# Residue replacements in an antibody Fv against a TFIIB-type domain-containing protein

The target was a TFIIB-type domain-containing protein from Terriglobia.

Target sequence: MKTRKLEIACPQCGSKEVFYSCTPGCCFNHVCSDCGTTFEPATTATGRTAQGIIPPDPLPDATDPTAECARCTSTEVYMTPDGACVCAKCGSLLTLELTEIAPG

Starting Fv: VH: QVQLVQSGAEVKKPGASVKVSCKASGYTFISPYTNWMRQAPGQGLEWMGWINTNRGTTKYADKFQGRVTFTLDTSISTAYMELSRLRSDDTAVYYCARKNRRIDALAYWGQGTLVTVSS VL: DVVMTQSPLSLPVTLGQPASISCRSSQSVVSLMGKSYLHWYLQKPGQSPQLLIYKASNRASGVPDRFSGSGSGTDFTLKISRVEAEDVGVYYCMQDMEYPYTFGQGTKLEIK

In silico complex, binder last:
Amino acid sequence: MKTRKLEIACPQCGSKEVFYSCTPGCCFNHVCSDCGTTFEPATTATGRTAQGIIPPDPLPDATDPTAECARCTSTEVYMTPDGACVCAKCGSLLTLELTEIAPG
Amino acid sequence: QVQLVQSGAEVKKPGASVKVSCKASGYTFISPYTNWMRQAPGQGLEWMGWINTNRGTTKYADKFQGRVTFTLDTSISTAYMELSRLRSDDTAVYYCARKNRRIDALAYWGQGTLVTVSS
Amino acid sequence: DVVMTQSPLSLPVTLGQPASISCRSSQSVVSLMGKSYLHWYLQKPGQSPQLLIYKASNRASGVPDRFSGSGSGTDFTLKISRVEAEDVGVYYCMQDMEYPYTFGQGTKLEIK
């Protein structure tokens, strides 16, 4: 199954101009470049698995959206053609949840 | 540059608790999971579990379930490991470590904290 | 638990000669994408473990090219093409495919 990099919409404004931010004192969150909202994507395992996962080409860059698999903590989490999330390490099918993070 | 700095060595008596800190700075490509390992004198490394520094969720290795607690103070970028009801065989160097999220491997290790448990 | 078995446990080597360390896992550490979640670490005397090789065969940043890793499924090998004095320490293989994460017993490399 071919996959694509995560696509995350800002929970405040709906923009897809979302970047992973990893700076001292404020890490593990995403920033919407249109409205400035910061938030953390989190995954929850559905209990189902998939096979034959083909990672995106090209692979995600350092500022592309990222999440960690709730089951195995791998960062190899991608989108399926039908918009689900999947871990390429353990095969877990995942749901994505967003939590707004107050500015530090 | 990613750096993990741990608290200093501790000497404890059996039955006491110890709390080891792990402060992170420099976060380029760092994974949010702080893993804890220990290494008894002359022994190999043993994984104790992890804490997710964003969500505060934890996973404990079965061997340590019920004796170890991981906590956070996110305002100072610090994770803690507390081990209770100490025994002499808990004497070890305790390490925190975090993955580089691009390679998905534990690349960043603290300097280690020696905990000595003796009567 | 996945048991990681290293051999040899003690490895005296003459400077400039090759060295080889074996690691065997009690079950496959291969992901659905065909990557082996088997890593190699060097712990120099008095230091923390440092990552040498990740996912069986990839050198970590700053690791000299005299280090190489190979293997598949359950059988893995770390090779040093020419041992230098700075290579002294204990080498560990480690798997993080399955919980709990587990390490081999270590191989102590010494200059003889």

All structures and effects on binding described here were computed, not measured.

## L:S31D

L:S31 lay against target K89 and was replaced with aspartate. (H: and L: mark the binder's heavy and light chains, each numbered sequentially; target residues have no prefix.) Grafting L:S31D onto the starting Fv left its predicted grip on the target about the same, so the start remained the parent. Aspartate still touched K89 but also sat near E76, so attraction and repulsion may have cancelled.

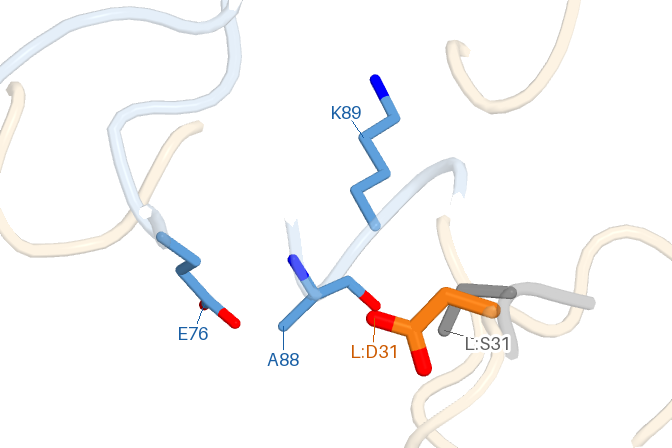
L:S31D beside E76, A88 and K89, with the old side chain gray, the new one orange and target residues blue. Here and below, any dashes link polar atoms that lie close in one sampled model; the description keeps to bonds found in a majority of the models.

## H:I30T/P32R/Y33Q

In CDR-H1, H:I30 grazed Y20 and F28, H:P32 rested on F28 and E68, and H:Y33 met E68 and T73. Predicted engagement of the target waned, and the parent was kept. The variant could not be placed reliably on the target, so no contacts explained the loss.

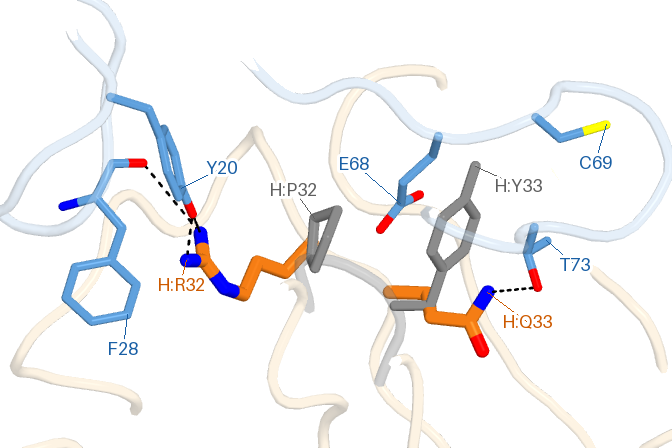
H:P32R and H:Y33Q with target Y20, F28, E68, C69 and T73.

## H:R101P/L:M33F/L:D96S

H:R101 contacted Y20, T66 and T75 and hydrogen-bonded to A62 and T75. L:M33 touched P55 and A88, while the L:D96 backbone bonded to K89. The prediction was that these replacements may render the Fv a far weaker binder than the parent, and they were dropped. The modelled pose was too uncertain to show why.

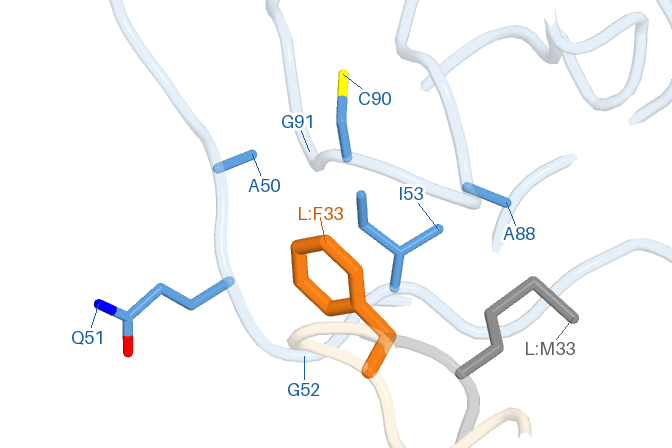
L:M33F with target residues including I53, A88, C90 and G91.

## H:F29S/P32S/Y33F

H:F29 leaned on A62, H:P32 on F28 and E68, and H:Y33 on E68 and T73. In predicted binding, the advantage went to the variant, which became the parent.

H:S32 hydrogen-bonded to E68 through both backbone and side chain, H:F33 kept the ring's contacts, and H:S29 only brushed Y20 and C22. Hydrogen bonds also appeared from H:S31 to E68, H:R55 to T44 and H:K99 to T73, although some packing by H:Y27 and H:N54 was lost. Unlike proline, serine offers a carboxylate both a backbone NH and a hydroxyl. That plausibly helped, but no replacement was tested alone.

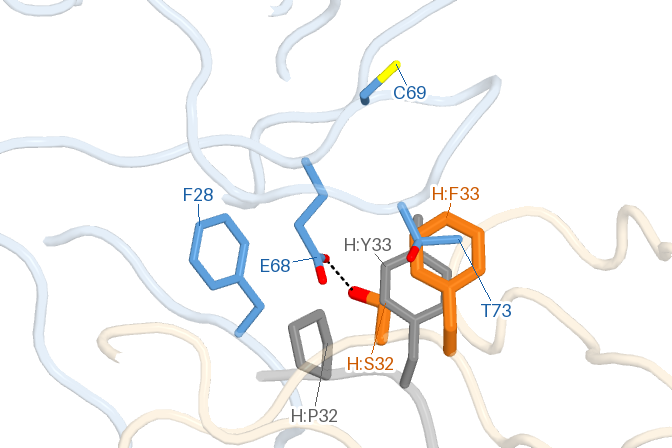
H:Y33F and H:P32S with target F28, E68, C69 and T73.

## H:S29F/T53M

H:S29 skimmed Y20 and C22, and H:T53 had no consistent contact with the target. Predicted affinity was essentially unaltered, and the parent stayed. The restored phenylalanine reached Y20 and A62, while H:M53 found no lasting partner. Ring packing at H:29 therefore seemed dispensable.

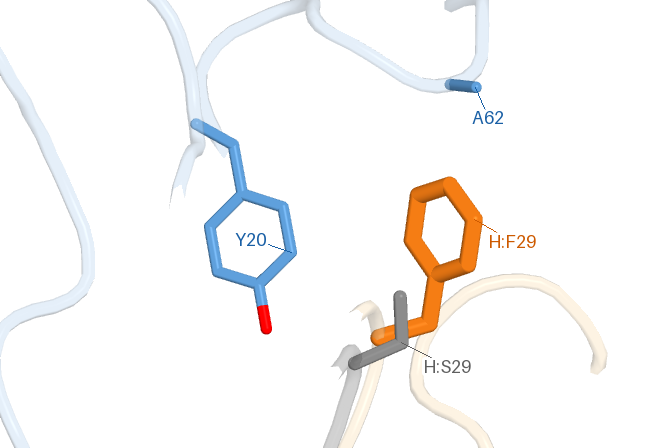
H:S29F with target Y20 and A62.

## L:Y37W/M97Q

L:Y37 hydrogen-bonded to E76, and both it and L:M97 flanked K89. Grafting this pair onto the parent improved its modelled grip, and both replacements were carried forward.

L:W37 lay against E76 and K89 without the hydrogen bond, and L:Q97 hardly reached K89. The broad indole may have covered the aliphatic stems of these charged residues better, though its share of the gain was not isolated.

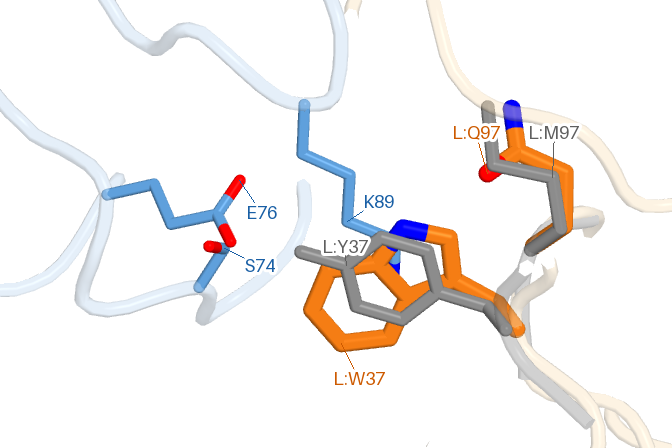
L:Y37W and L:M97Q with target S74, E76 and K89.

## L:M33V

L:M33, in CDR-L1, sat against P55 and A88. With valine there, computed engagement of the target intensified, and this variant became the parent. Valine kept both contacts and added I53. A short, branched side chain probably fitted this nonpolar patch more snugly, with less flexibility to lose than methionine.

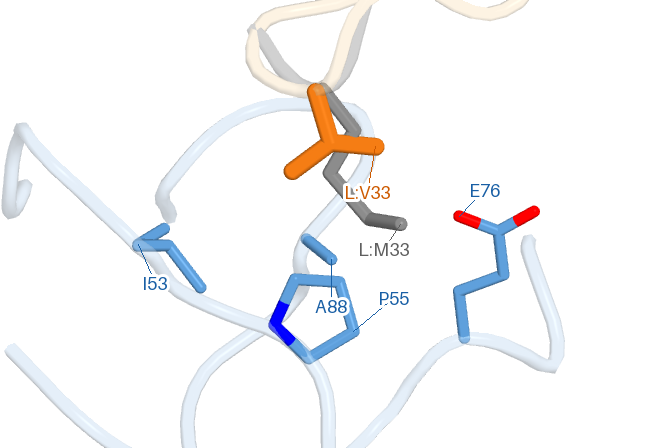
L:M33V with target I53, P55, E76 and A88.

## H:R101N/R102V/D104S

In the parent's CDR-H3, H:R101 touched Y20, formed a salt bridge with E68 and hydrogen-bonded to T66 and T75. H:R102 met A62, and H:D104 bonded to S74 and T75. By prediction, the variant appeared far less potent at binding, and it was discarded.

H:N101 kept its backbone bond to T75 but lost the salt bridge and the Y20 and T66 contacts. H:V102 left A62, and H:S104 retained only a bond to the T75 backbone. Thinning of the whole network was the likely cause.

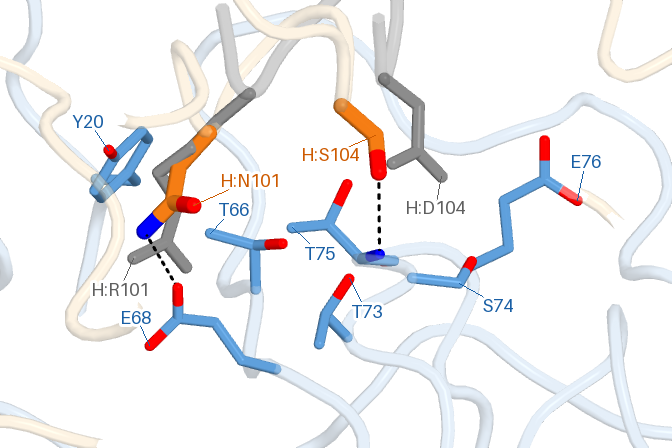
H:R101N and H:D104S with target residues including Y20, T66, E68, S74 and T75.

## H:R101I

H:R101, which spanned Y20, T66, E68 and T75, was next replaced alone. Variant and parent roughly tied in predicted binding, so arginine stayed. Isoleucine kept the Y20 and T75 contacts, including the backbone bond, and added F28. Nonpolar packing apparently made up for the lost salt bridge to E68.

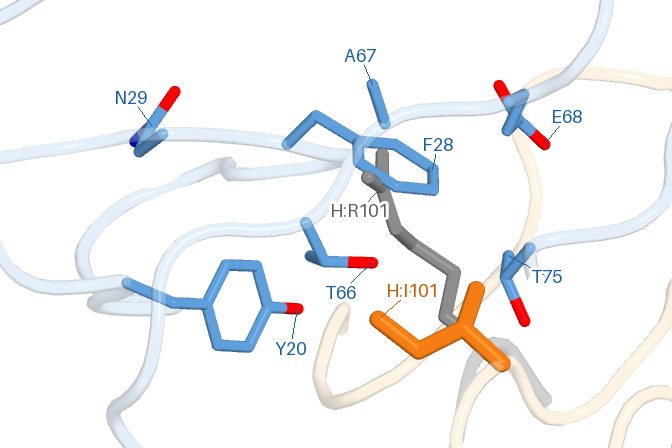
H:R101I with target residues including Y20, F28, T66, E68 and T75.

## L:Q97E

L:Q97, in CDR-L3, made only glancing contact with K89. Expected affinity with glutamate was about the same, and the parent was retained. L:E97 also scarcely met K89, probably too loosely for the opposite charges to pay off.

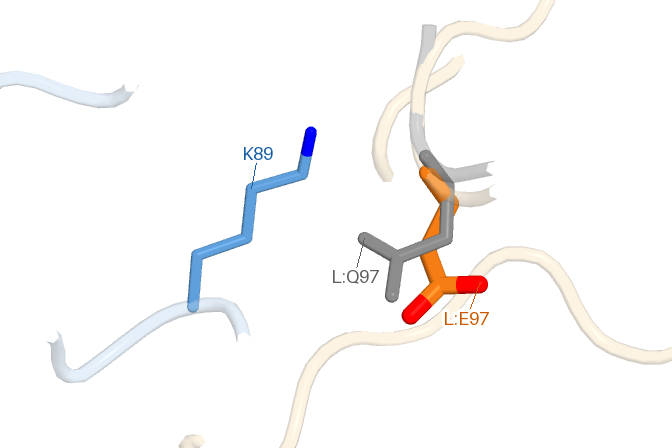
L:Q97E with target K89.

## H:S31R

H:S31 hydrogen-bonded to E68. Grafting arginine into this position loosened the predicted grip, and serine was kept. Arginine lay against E40 instead, and H:S32 lost its backbone bond to E68. New contacts elsewhere, including a salt bridge from H:R101 to E40, seemingly did not repay the disruption around E68.

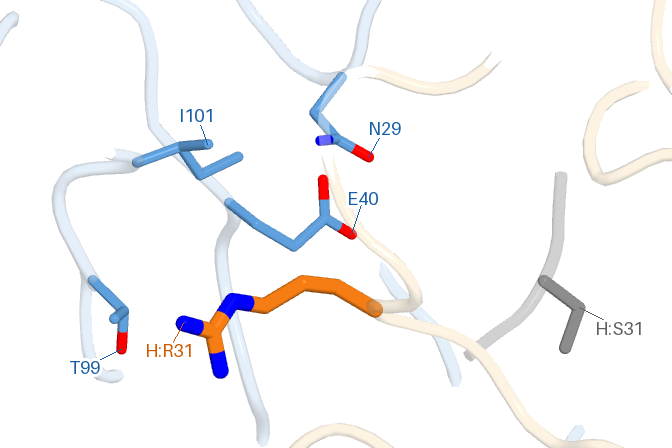
H:S31R with target N29, E40, T99 and I101, the parent overlaid on the variant's pose.

## H:R101P/L:L32Y/L:V33F

H:R101 contacted Y20, T66, E68 and T75, L:L32 touched C90, and L:V33 nestled among I53, P55 and A88. Modelled engagement waned sharply, and the parent stood.

Proline touched F28 and kept the backbone bond to T75, but gave up Y20, T66 and E68. L:Y32 shifted to I53 and G91, L:F33 lacked the I53 contact, and H:D104 lost a bond to T75. A constrained CDR-H3 or a crowded CDR-L1 could have been responsible. Both variants pairing H:P101 with L:F33 fared far worse, but neither separated their effects.

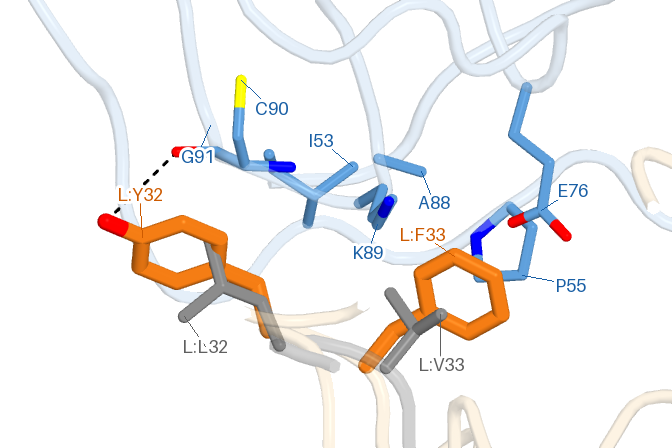
L:L32Y and L:V33F with target residues including I53, P55, A88, C90 and G91.

## H:K99Y

H:K99 hydrogen-bonded to T73 but lay near the like charge of K89. The computation suggested that tyrosine may make the Fv less potent at binding, so lysine stayed. H:Y99 only grazed T73, H:D104 lost a bond to T75, and L:L32 came off C90. These losses probably outweighed any relief from repulsion.

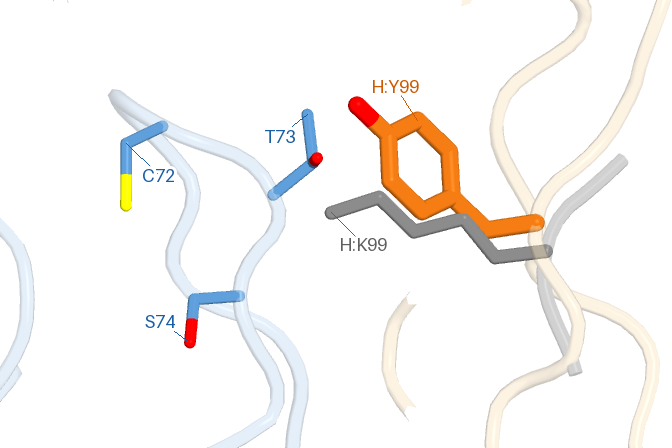
H:K99Y with target C72, T73 and S74.

## H:S31T/F33L

H:S31 bonded to E68, and H:F33 covered E68 and T73. In predicted binding, the advantage went to the parent by a wide margin. Threonine did not keep the hydrogen bond, leucine touched only T73, and H:R55 lost its hold on A42, T43 and T44. Both replacements withdrew contact from E68, which may have unsettled the neighbouring CDR-H2.

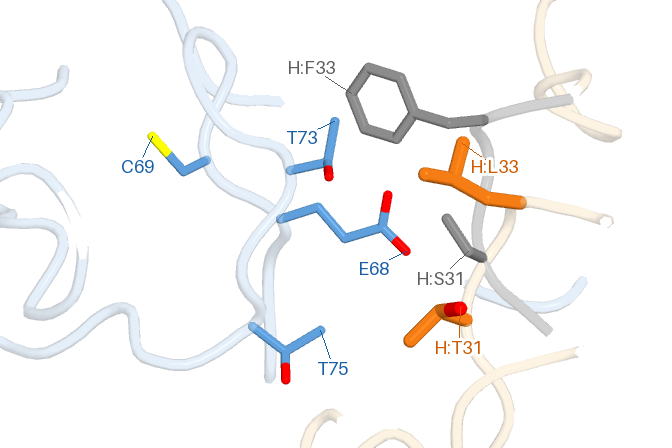
H:F33L and H:S31T with target E68, C69, T73 and T75.

## L:S31H

L:S31 still rested against K89. Predicted affinity with histidine was compromised, and the replacement was not kept. The ring made only faint contact with E76 and K89, and H:D104 lost a bond to T75, although H:R102 gained bonds to the D61 and A62 backbones. Since aspartate had been tolerated in the starting Fv, bulk was a plausible cause.

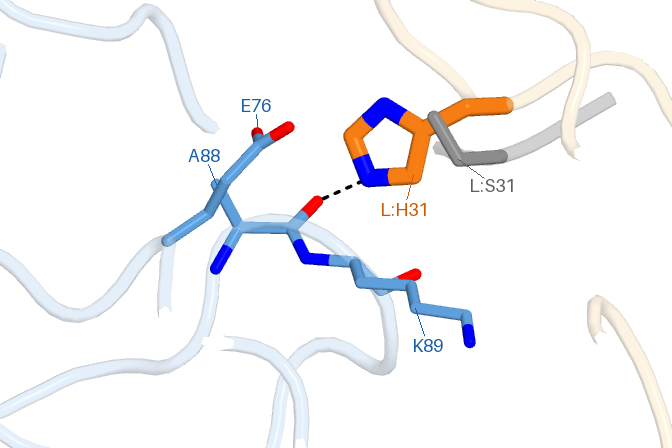
L:S31H with target E76, A88 and K89.

## The resulting design

The best design combined H:F29S/P32S/Y33F with L:M33V/Y37W/M97Q and was predicted, with a confidently modelled interface, to bind far better than the start.

Final Fv: VH: QVQLVQSGAEVKKPGASVKVSCKASGYTSISSFTNWMRQAPGQGLEWMGWINTNRGTTKYADKFQGRVTFTLDTSISTAYMELSRLRSDDTAVYYCARKNRRIDALAYWGQGTLVTVSS VL: DVVMTQSPLSLPVTLGQPASISCRSSQSVVSLVGKSWLHWYLQKPGQSPQLLIYKASNRASGVPDRFSGSGSGTDFTLKISRVEAEDVGVYYCMQDQEYPYTFGQGTKLEIK

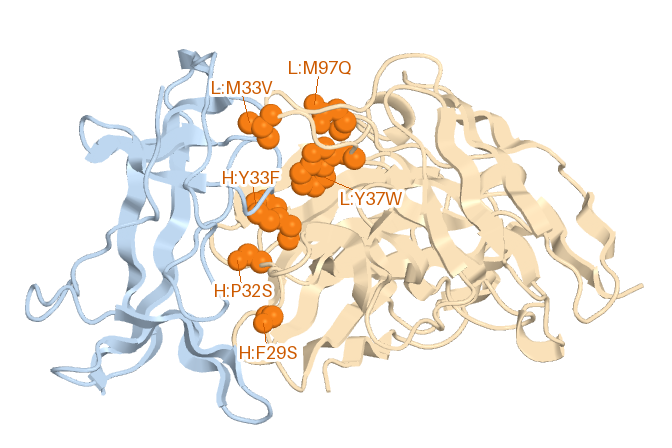
The final complex, with the target pale blue, the binder pale orange and side chains that differ from the start as orange spheres.

## What the predictions favored

Around E68 and T73, the predictions favored serines as small hydrogen-bond donors at H:31 and H:32, an aromatic ring at H:33 and lysine at H:99. H:D104 anchored S74 and T75, and lost bonds there in several poorer variants. H:101 accepted arginine or isoleucine, both of which reached Y20 and T75. H:N54 and H:R55, never varied, supplied polar contacts between E40 and T44.

On the light chain, the predictions favored a compact nonpolar residue at L:33 for I53, P55 and A88, and a small one at L:31. Tryptophan at L:37, introduced together with L:Q97, lay against K89, while L:K35 and L:K55 paired with E76.

The predictions argued against bulk at H:31 or L:31, tyrosine at H:99, stripping several CDR-H3 contacts at once, and combining proline at H:101 with phenylalanine at L:33. Adding an acidic residue near K89 brought no predicted gain.